Design review: a nanobody against a bacterial PIN domain nuclease

The target is a PIN domain nuclease from Bacteria, and the sequence used here may be one domain of a longer protein. PIN domains are a widespread family of nucleases, many of which cut RNA.

Target sequence: MGEVRYLLDTHTFLWWAFDSPELSKRARSLIADRGNQIFVSSASGWEICTKFRLGRLPDARLLVQDLAGWIQKAGLSELKIGLEHAQRAGLFEQPHRDPFDRMIAAQSLVEGMPVIGKDEALAAFGVRLVW

The binder is a nanobody, a single antibody domain of 124 residues that meets its target mainly through three loops, CDR1, CDR2 and CDR3. Residue numbers run sequentially along each chain as shown and do not follow an antibody numbering scheme.

Starting design: QVQLQESGGGLVQAGGSLRLSCAASGRTSSINLMGWFRQAPGKEREFVAAVKRSDGTTYYADSVKGRFTISRDNAKNTVFLQMNSLKPEDTAVYYCAGSALVLVPGYEELYAYWGKGTQVTVSS

Co-folded model of the target and the binder:
């Protein structure tokens, strides 16, 4: 049987990348465990670059310049957005939600991956959260 | 907006010790990883050691493990490199470096902030 797979929500990825005290001990352990496969969504890439462009991540310039390269060097995996992810994200009954959160939730459900994150809004979509 | 200022370099005989210091000033809350690189004449700059602000986790290049110790004074935003059992091949300009990111500490490209460097010369 394969490795345990986890999907990071965007805040968890950023808190890990910047060594933020907001990152829980459990999240830090799961990401550091080489027996786990840790995924970062393409949707998180979109969100991070958007926040940087809007001036909300001033220290992220080097990260944004080569996001794919840093993900690879850190031993993380990109989870690309497919049509099945997009269909699920669009069909959720919950209205008026952050499109990035909807995509993360959809990918988690389609791929059967728990999300490392503390955002309770994701749990409302039926996502298994670990924090 | 961040300035890094090294001190403690000099001339020392092989087998001796030196302690380098690096003081960070300015917007120091954006520095989550501080470390040291070195560049010998005719060689590429190489990673020496780094330390995380949050929990003090340390990283060392293989060439210095067991001889060098990096530490951090949280109150003064200062990092130290204690260099023991110095060898002539440790002769280099030592640069303090800082990063907001803590992804892959040994990669020079991670570090946005750099000091001017301090010369360490180890004579035989």
């Amino acid at each position: 049987m394969g490795e345990v797979r986890y999907l990071l929500d965007t805040h968890t990825f950023l808190w890990w990348a910047f060594d933020s005290p907001e990152l829980s001990k459990r999240a830090r352990s799961l990401i550091a465990d080489r027996g786990n496969q840790i995924f970062v969504s393409s949707a998180s890439g979109w969100e991070i670059c958007t926040k940087f462009r809007l001036g909300r991540l001033p220290d992220a310039r080097l990260l944004v310049q080569d996001l794919a390269g840093w993900i690879q060097k850190a031993g993380l995996s990109e989870l690309k957005i497919g049509l099945e992810h997009a269909q699920r994200a669009g069909l959720f009954e919950q209205p008026h939600r952050d499109p990035f959160d909807r995509m993360i939730a959809a990918q988690s459900l389609v791929e059967g991956m728990p999300v490392i994150g503390k955002d309770e809004a994701l749990a409302a979509f039926g996502v298994r959260l670990v924090w | 907006q961040v300035q890094l200022q090294e001190s403690g370099g000099g001339l020392v005989q092989a087998g001796g010790s030196l302690r380098l210091s690096c003081a960070a000033s300015g917007r120091t809350s954006s520095i989550n990883l501080m470390g040291w690189f070195r560049q010998a004449p005719g060689k590429e700059r190489e990673f020496v050691a780094a330390v995380k602000r949050s929990d003090g986790t340390t990283y060392y290049a293989d060439s210095v493990k067991g001889r060098f110790t990096i530490s951090r004074d949280n109150a003064k935003n200062t990092v130290f490199l204690q260099m023991n059992s110095l060898k002539p091949e440790d002769t280099a300009v030592y640069y303090c470096a800082g990063s907001a990111l803590v992804l892959v500490p040994g990669y020079e490209e991670l570090y946005a902030y750099w000091g001017k460097g301090t010369q360490v010369t180890v004579s035989s």

The site on the target is mostly helical and mostly greasy. W16, A17 and F18 form one stretch, L62 and L63 a second, and W70, K73 and A74 a third. Around this nonpolar ground sit charges: D19 and D59 in loops, and R28 on a helix. The starting nanobody covers the greasy part with CDR3. Its L101 lies against the target's A17, F18 and L63, its L103 against W16, A17 and W70, and its V104, Y107, E109 and L110 all reach W70. The polar edge belongs to the other two loops: K52 and S54 in CDR2 hold the target's D19, and N32 in CDR1 hydrogen-bonds to the backbone of F18.

All of this is computed, not measured: the poses are predicted, and each shift in binding reflects how a structure prediction model rates that variant's interface. Each round below changes the best design so far, called the reference.

1. The first change is A100K, in CDR3. In the reference, A100 is a small side chain resting against the target's F18 and D59. The predicted effect of A100K on binding is neutral, and the reference stays as it is. The new lysine gives up F18 but forms a salt bridge with D59, and S54 adds a backbone hydrogen bond to the target's D19. A positive side chain suits an acidic neighbor, but here the added charge pairing may do no more than offset the lost nonpolar contact.

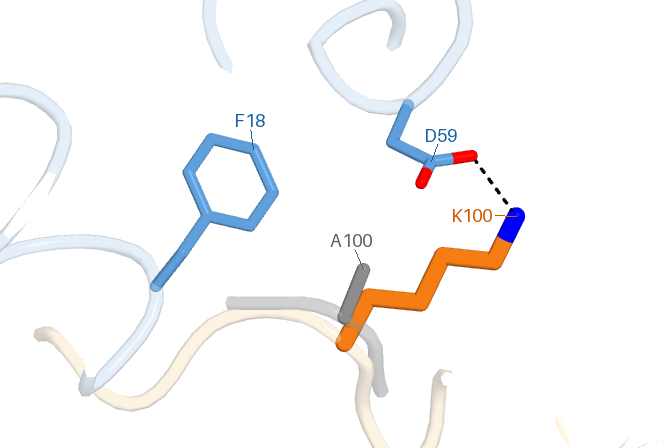
A100K in close-up, with the old side chain in gray, the new one in orange and the target's F18 and D59 in blue. Dashes in these pictures mark polar contacts in a single prediction; the text goes by what most predictions agree on, which may be fewer bonds.

2. This round makes one change, Y111L, at the far end of CDR3. Y111 sits at the rim of the interface, only grazing the target's L62. Against the target, the Y111L variant is predicted to perform far worse than the reference, which is kept. The model cannot place the variant with any confidence, so there are no new contacts to read. The slight touch on L62 hardly explains so large a loss. One possibility is that the aromatic ring matters more to the shape of the loop than to the target directly.

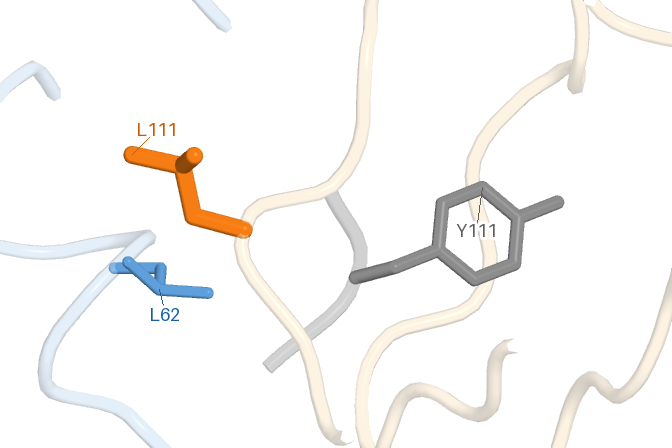
Y111L, laid onto the earlier design's pose, beside the target's L62.

3. Two CDR3 changes are made together, L103Y and L110V. L103 is buried against the target's W16, A17 and W70, while L110 lies on W70 alone. Carrying L103Y and L110V, the complex with the target appears far less stable than the reference in the prediction, so neither change is carried forward. No trustworthy pose comes out, and the pair cannot be split into separate effects. A plausible reading is that a polar hydroxyl at 103, a shorter side chain at 110, or both, fit this greasy ground less well than the two leucines.

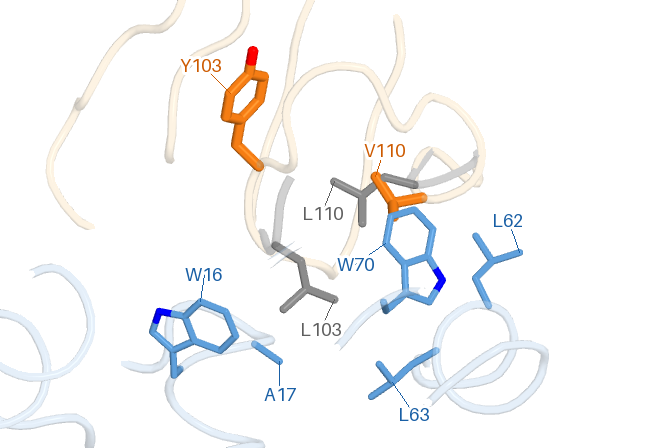
L103Y and L110V, laid onto the earlier design's pose, with the target's W16, A17, L62, L63 and W70.

4. The changes are K52W in CDR2 and Y111W in CDR3. K52 forms a salt bridge with the target's D19 and also lies close to R28, a like charge. Y111 skims L62. Grafting K52W and Y111W onto the reference is predicted to loosen its grip on the target severely, and the reference stands. The variant's placement is too uncertain to show what either tryptophan does. Losing the positive charge that answers D19 is a likely part of the cost, but the change at 111 may contribute as much.

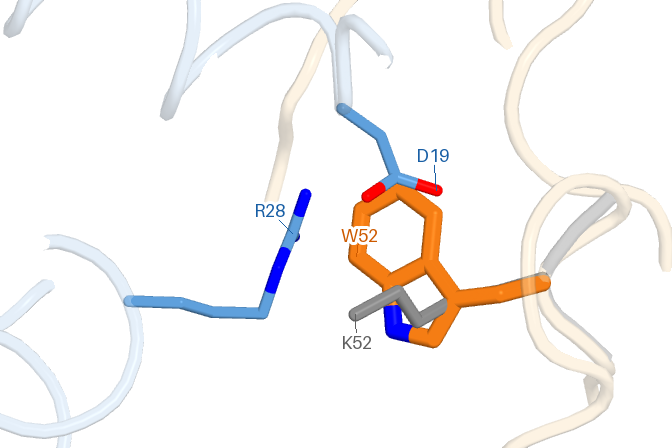
K52W, laid onto the earlier design's pose, with the target's D19 and R28.

5. L110K changes a single CDR3 residue, the leucine that rests on the target's W70. The predicted effect of L110K on binding is negative, a clear loss though not a collapse, and the reference is unchanged. The lysine still lies against W70, but the neighborhood shifts. L101 trades the target's L63 for W70, L103 picks up A74, V104 lets go of A74 and Y107 lets go of K73, while S54 gains a backbone hydrogen bond to D19. A charged side chain probably suits this nonpolar spot less well than leucine, even where contact is kept.

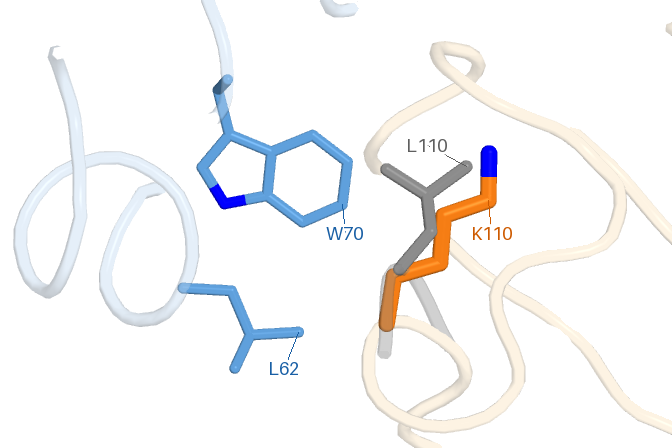
L110K in close-up, with the target's L62 and W70.

6. A100R and L103F, both in CDR3, come together. A100 touches the target's F18 and D59, and L103 fills the space between W16, A17 and W70. Against the target, the variant with A100R and L103F is predicted to perform worse than the reference, which remains in place. On paper the contacts look richer: R100 keeps F18 and adds a salt bridge with D59, while F103 keeps everything L103 had and reaches L63 and A74 as well. The contacts therefore do not explain the loss. The bulkier ring at 103 may be a strained fit, but the two changes are not separated here.

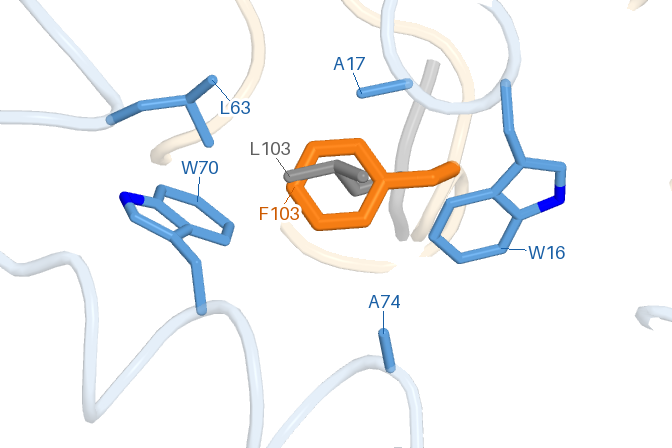
L103F in close-up, with the target's W16, A17, L63, W70 and A74.

7. This round pairs S30K in CDR1 with K52N in CDR2. S30 makes only marginal contact with the target's D59, whereas K52 carries the salt bridge to D19. Carrying S30K and K52N, the complex with the target appears far less stable than the reference by prediction, and both changes are dropped. The model settles on no reliable pose. Asparagine is polar but uncharged, so it cannot replace the salt bridge to D19, which is the likelier source of trouble, although S30K cannot be cleared.

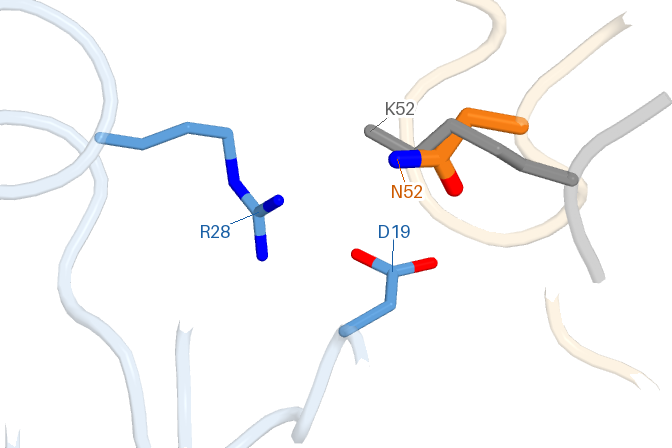
K52N in close-up, with the target's D19 and R28.

8. L101F and V102L change neighbors at the center of CDR3. L101 packs against the target's A17, F18 and L63. V102 pairs with A17 through a backbone-to-backbone hydrogen bond and rests its side chain on D19. Grafting L101F and V102L onto the reference is predicted to loosen its grip on the target drastically, so the reference holds. Confidence in the pose is lost along with it. Both replacements are nonpolar, so polarity is not the problem; added size in a tightly filled stretch is a reasonable suspicion, with no way to say which residue matters more.

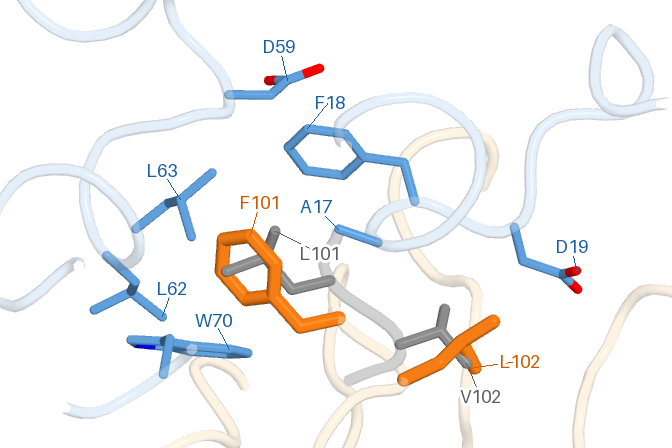
L101F and V102L in close-up, with the target's A17, F18, D19, D59, L62, L63 and W70.

9. The changes are K52E in CDR2 and V102T in CDR3, two residues that both meet the target's D19. K52 does so through its salt bridge, V102 through side-chain packing beside its backbone hydrogen bond to A17. The predicted effect of K52E and V102T on binding is strongly negative, and neither is kept. No dependable pose is available for the variant. Glutamate would set a negative charge against D19, the simplest explanation, though the more polar threonine at 102 may also play a part.

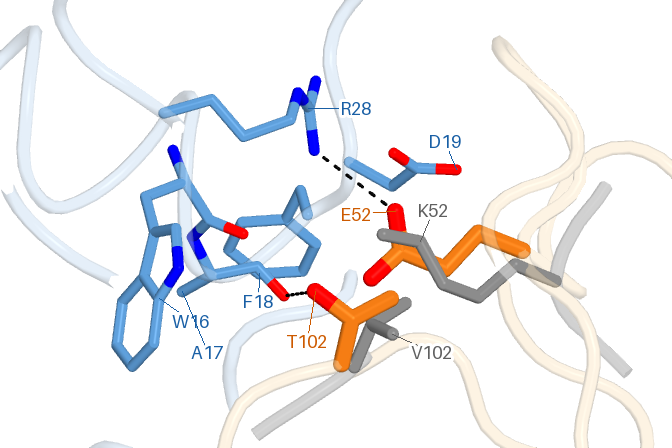
V102T and K52E in close-up, with the target's W16, A17, F18, D19 and R28.

10. K52R and E109D are both conservative changes, each keeping its charge. K52 makes the salt bridge to the target's D19 near R28, and E109 lies against W70 from CDR3. Against the target, the variant with K52R and E109D is predicted to perform better than the reference, and it becomes the new reference with both changes carried forward. The listed contacts are the same as before: R52 still pairs with D19 close to R28, and D109 still lies on W70. The contacts therefore do not show where the gain comes from, and the two changes share it for now.

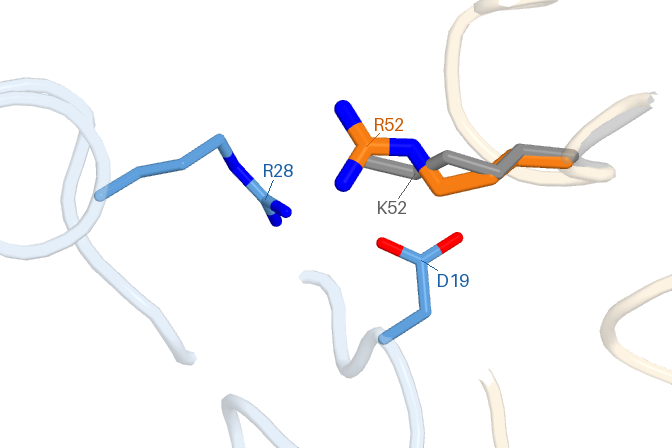
K52R in close-up, with the target's D19 and R28.

11. R27K in CDR1 is combined with Y111F in CDR3. In the current reference, R27 forms a salt bridge with the target's D59, and Y111 lightly touches L62. Carrying R27K and Y111F, the complex with the target is predicted to be far less stable than the reference, which is retained. K27 finds no lasting partner on the target, F111 touches L62 as lightly as the tyrosine did, and L101 gains contact with L62. The lost salt bridge is one candidate cause and the missing tyrosine hydroxyl another; the pair does not tell them apart.

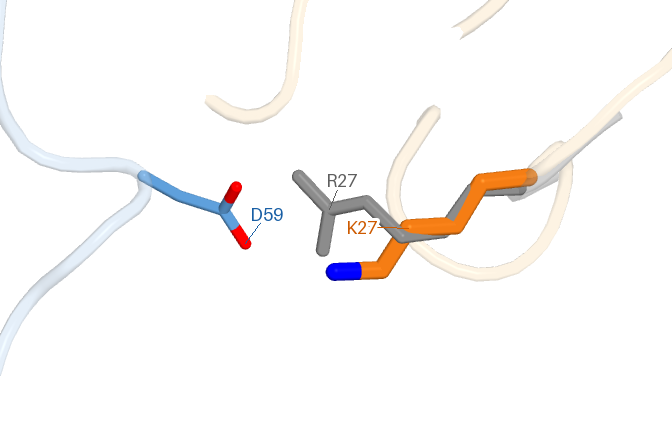
R27K in close-up, with the target's D59.

12. L110M returns to the CDR3 residue that rests on the target's W70. Grafting L110M onto the reference is predicted to leave its grip on the target unchanged, and the reference stays. M110 keeps the contact with W70, and L103 additionally reaches A74. Methionine is nonpolar and close to leucine in size, which probably explains why it is tolerated where lysine was not.

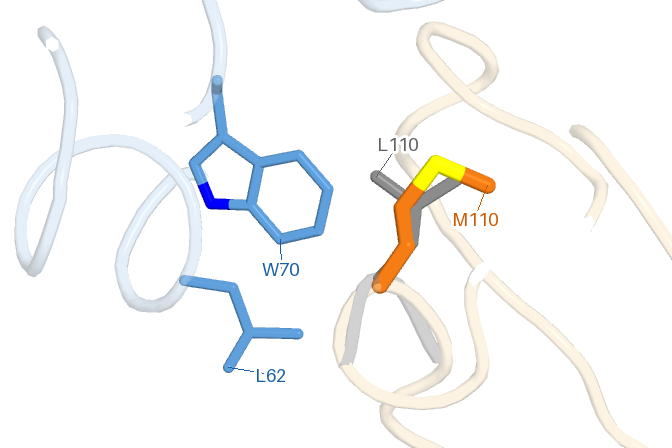
L110M in close-up, with the target's L62 and W70.

13. R53K changes a CDR2 residue that makes no steady contact with the target, although it sits between two residues that do. The predicted effect of R53K on binding is neutral, and the reference is kept. K53 brushes the target's D19 and nothing more. Swapping one positive side chain for another at a position that was not holding the target would be expected to matter little.

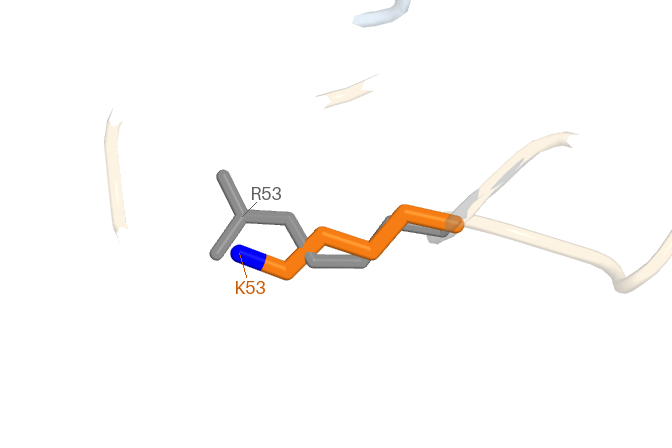
R53K in close-up, with no target residue near enough to be drawn.

14. S30T is a small change in CDR1, at a serine that only grazes the target's D59. Against the target, the S30T variant is predicted to perform on par with the reference, which does not change. T30 grazes D59 in the same way. Threonine keeps the hydroxyl and adds only a methyl group, so a flat result is in line with its light contact.

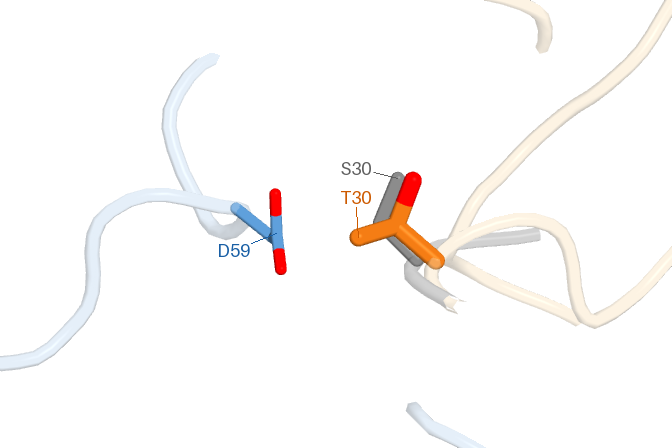
S30T in close-up, with the target's D59.

15. R52K puts lysine back at the CDR2 position that answers the target's D19, leaving D109 in place. R52 holds D19 through a salt bridge, with the like-charged R28 nearby. Carrying R52K, the complex with the target is predicted to be as stable as the reference, and arginine stays. K52 makes the same contacts. Either positive side chain seems to serve here. Since this variant is the starting design plus E109D alone, the earlier gain appears to owe more to the aspartate than to the arginine.

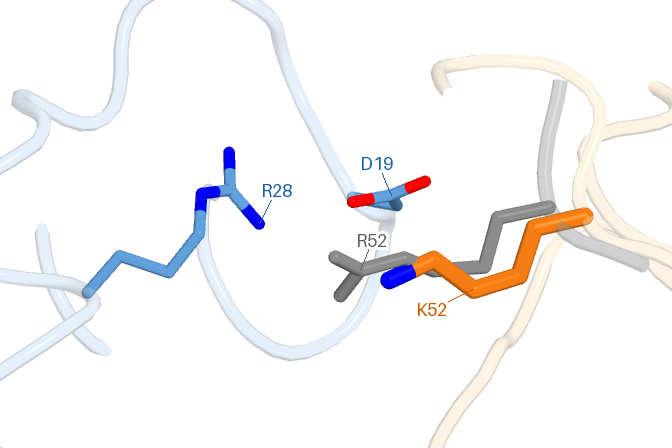
R52K in close-up, with the target's D19 and R28.

16. V104A trims a CDR3 side chain that packs against the target's W70, K73 and A74. Grafting V104A onto the reference is predicted to improve its grip on the target, and the variant becomes the new reference. A104 keeps W70 and K73 but gives up A74, which L103 takes over. N32 now also packs against D19, and L101 reaches L62. There are losses at D59, where R27 gives up its salt bridge and A100 its contact. The smaller side chain may let its neighbors settle more closely on the greasy surface.

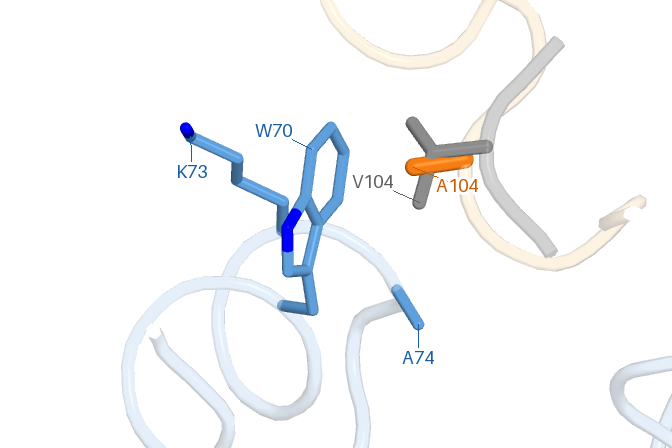
V104A in close-up, with the target's W70, K73 and A74.

17. R27I replaces a charged CDR1 residue with a nonpolar one. In the present reference, R27 no longer holds the target's D59 or any other residue steadily. The predicted effect of R27I on binding is neutral, and R27 remains. I27 makes no steady contact either. With the salt bridge already gone, there was probably little left for the arginine's charge to contribute.

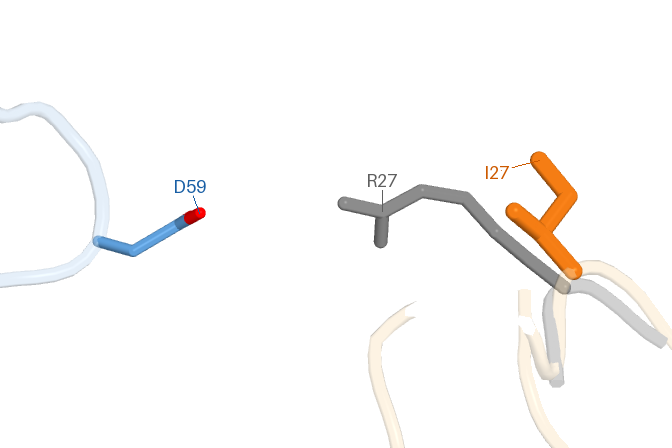
R27I in close-up, with the target's D59.

18. A100K is tried again, now on a reference that carries K52R, E109D and V104A. A100 currently only skims the target's A17 and F18 and no longer touches D59. Against the target, the A100K variant is predicted to perform better than the reference, and the lysine is carried forward. K100 packs against D59 and forms a salt bridge with it. The same change was neutral on the starting design. The likely difference is that D59 has since lost its contacts with R27 and A100, so the lysine fills a vacancy and gives up little.

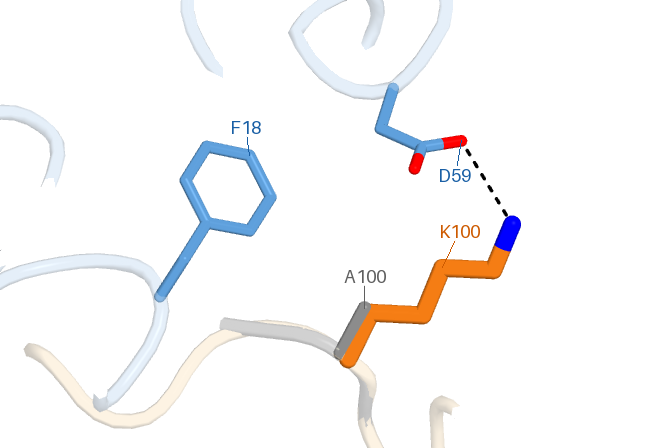
A100K in close-up on the later design, with the target's F18 and D59.

The best design overall is the one from round 18, which carries K52R, V104A, A100K and E109D. It is predicted to bind far better than the starting design, and its modelled interface is confident. Whether it binds in reality is unknown.

Final design: QVQLQESGGGLVQAGGSLRLSCAASGRTSSINLMGWFRQAPGKEREFVAAVRRSDGTTYYADSVKGRFTISRDNAKNTVFLQMNSLKPEDTAVYYCAGSKLVLAPGYEDLYAYWGKGTQVTVSS

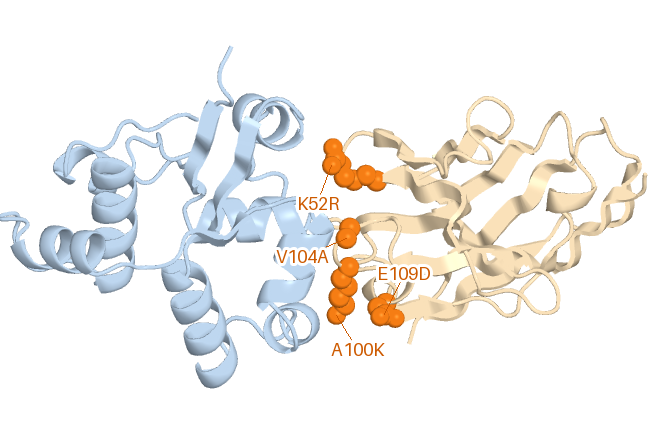
The whole final complex, with the target in pale blue, the binder in pale orange and the side chains that differ from the start as orange spheres.

What this target wants from a binder, as far as the predictions go, is a snug nonpolar CDR3 with positive charge placed at its acidic edges.

At the center, the predictions favor leucine at binder positions 101 and 103, covering the target's A17, F18, L62 and L63 on one side and W16, A17, W70 and A74 on the other. Larger aromatic side chains at these positions appear only in losing variants, always beside another change, so the caution is reasonable but not proven. V102 is best left alone for the same reason: leucine and threonine both lost there, each in company.

Over the target's W70, position 110 favors a nonpolar side chain of leucine's size. Methionine is equally good, lysine is worse, and valine is doubtful because it was tried only alongside L103Y. Position 104 favors the small alanine over valine, and position 109 appears to prefer aspartate to glutamate, though the contacts do not say why.

At the acidic edges, position 52 wants a positive charge facing the target's D19, with lysine and arginine interchangeable. Tryptophan, asparagine and glutamate all coincide with heavy predicted losses, again with partner changes. S54 and N32 support this edge through hydrogen bonds to D19 and the backbone of F18. Lysine at 100 suits D59, but its value depends on what else D59 is already touching.

Y111 deserves protection despite its faint contact: leucine alone is very costly, and tryptophan and phenylalanine fare no better in combination. Positions 30 and 53 tolerate conservative swaps, and position 27 looks free once its salt bridge is gone, so these are the more promising places to adjust other properties. The broader lesson is that more contacts do not guarantee a better prediction; fit, and the right charge in the right place, seem to count for more.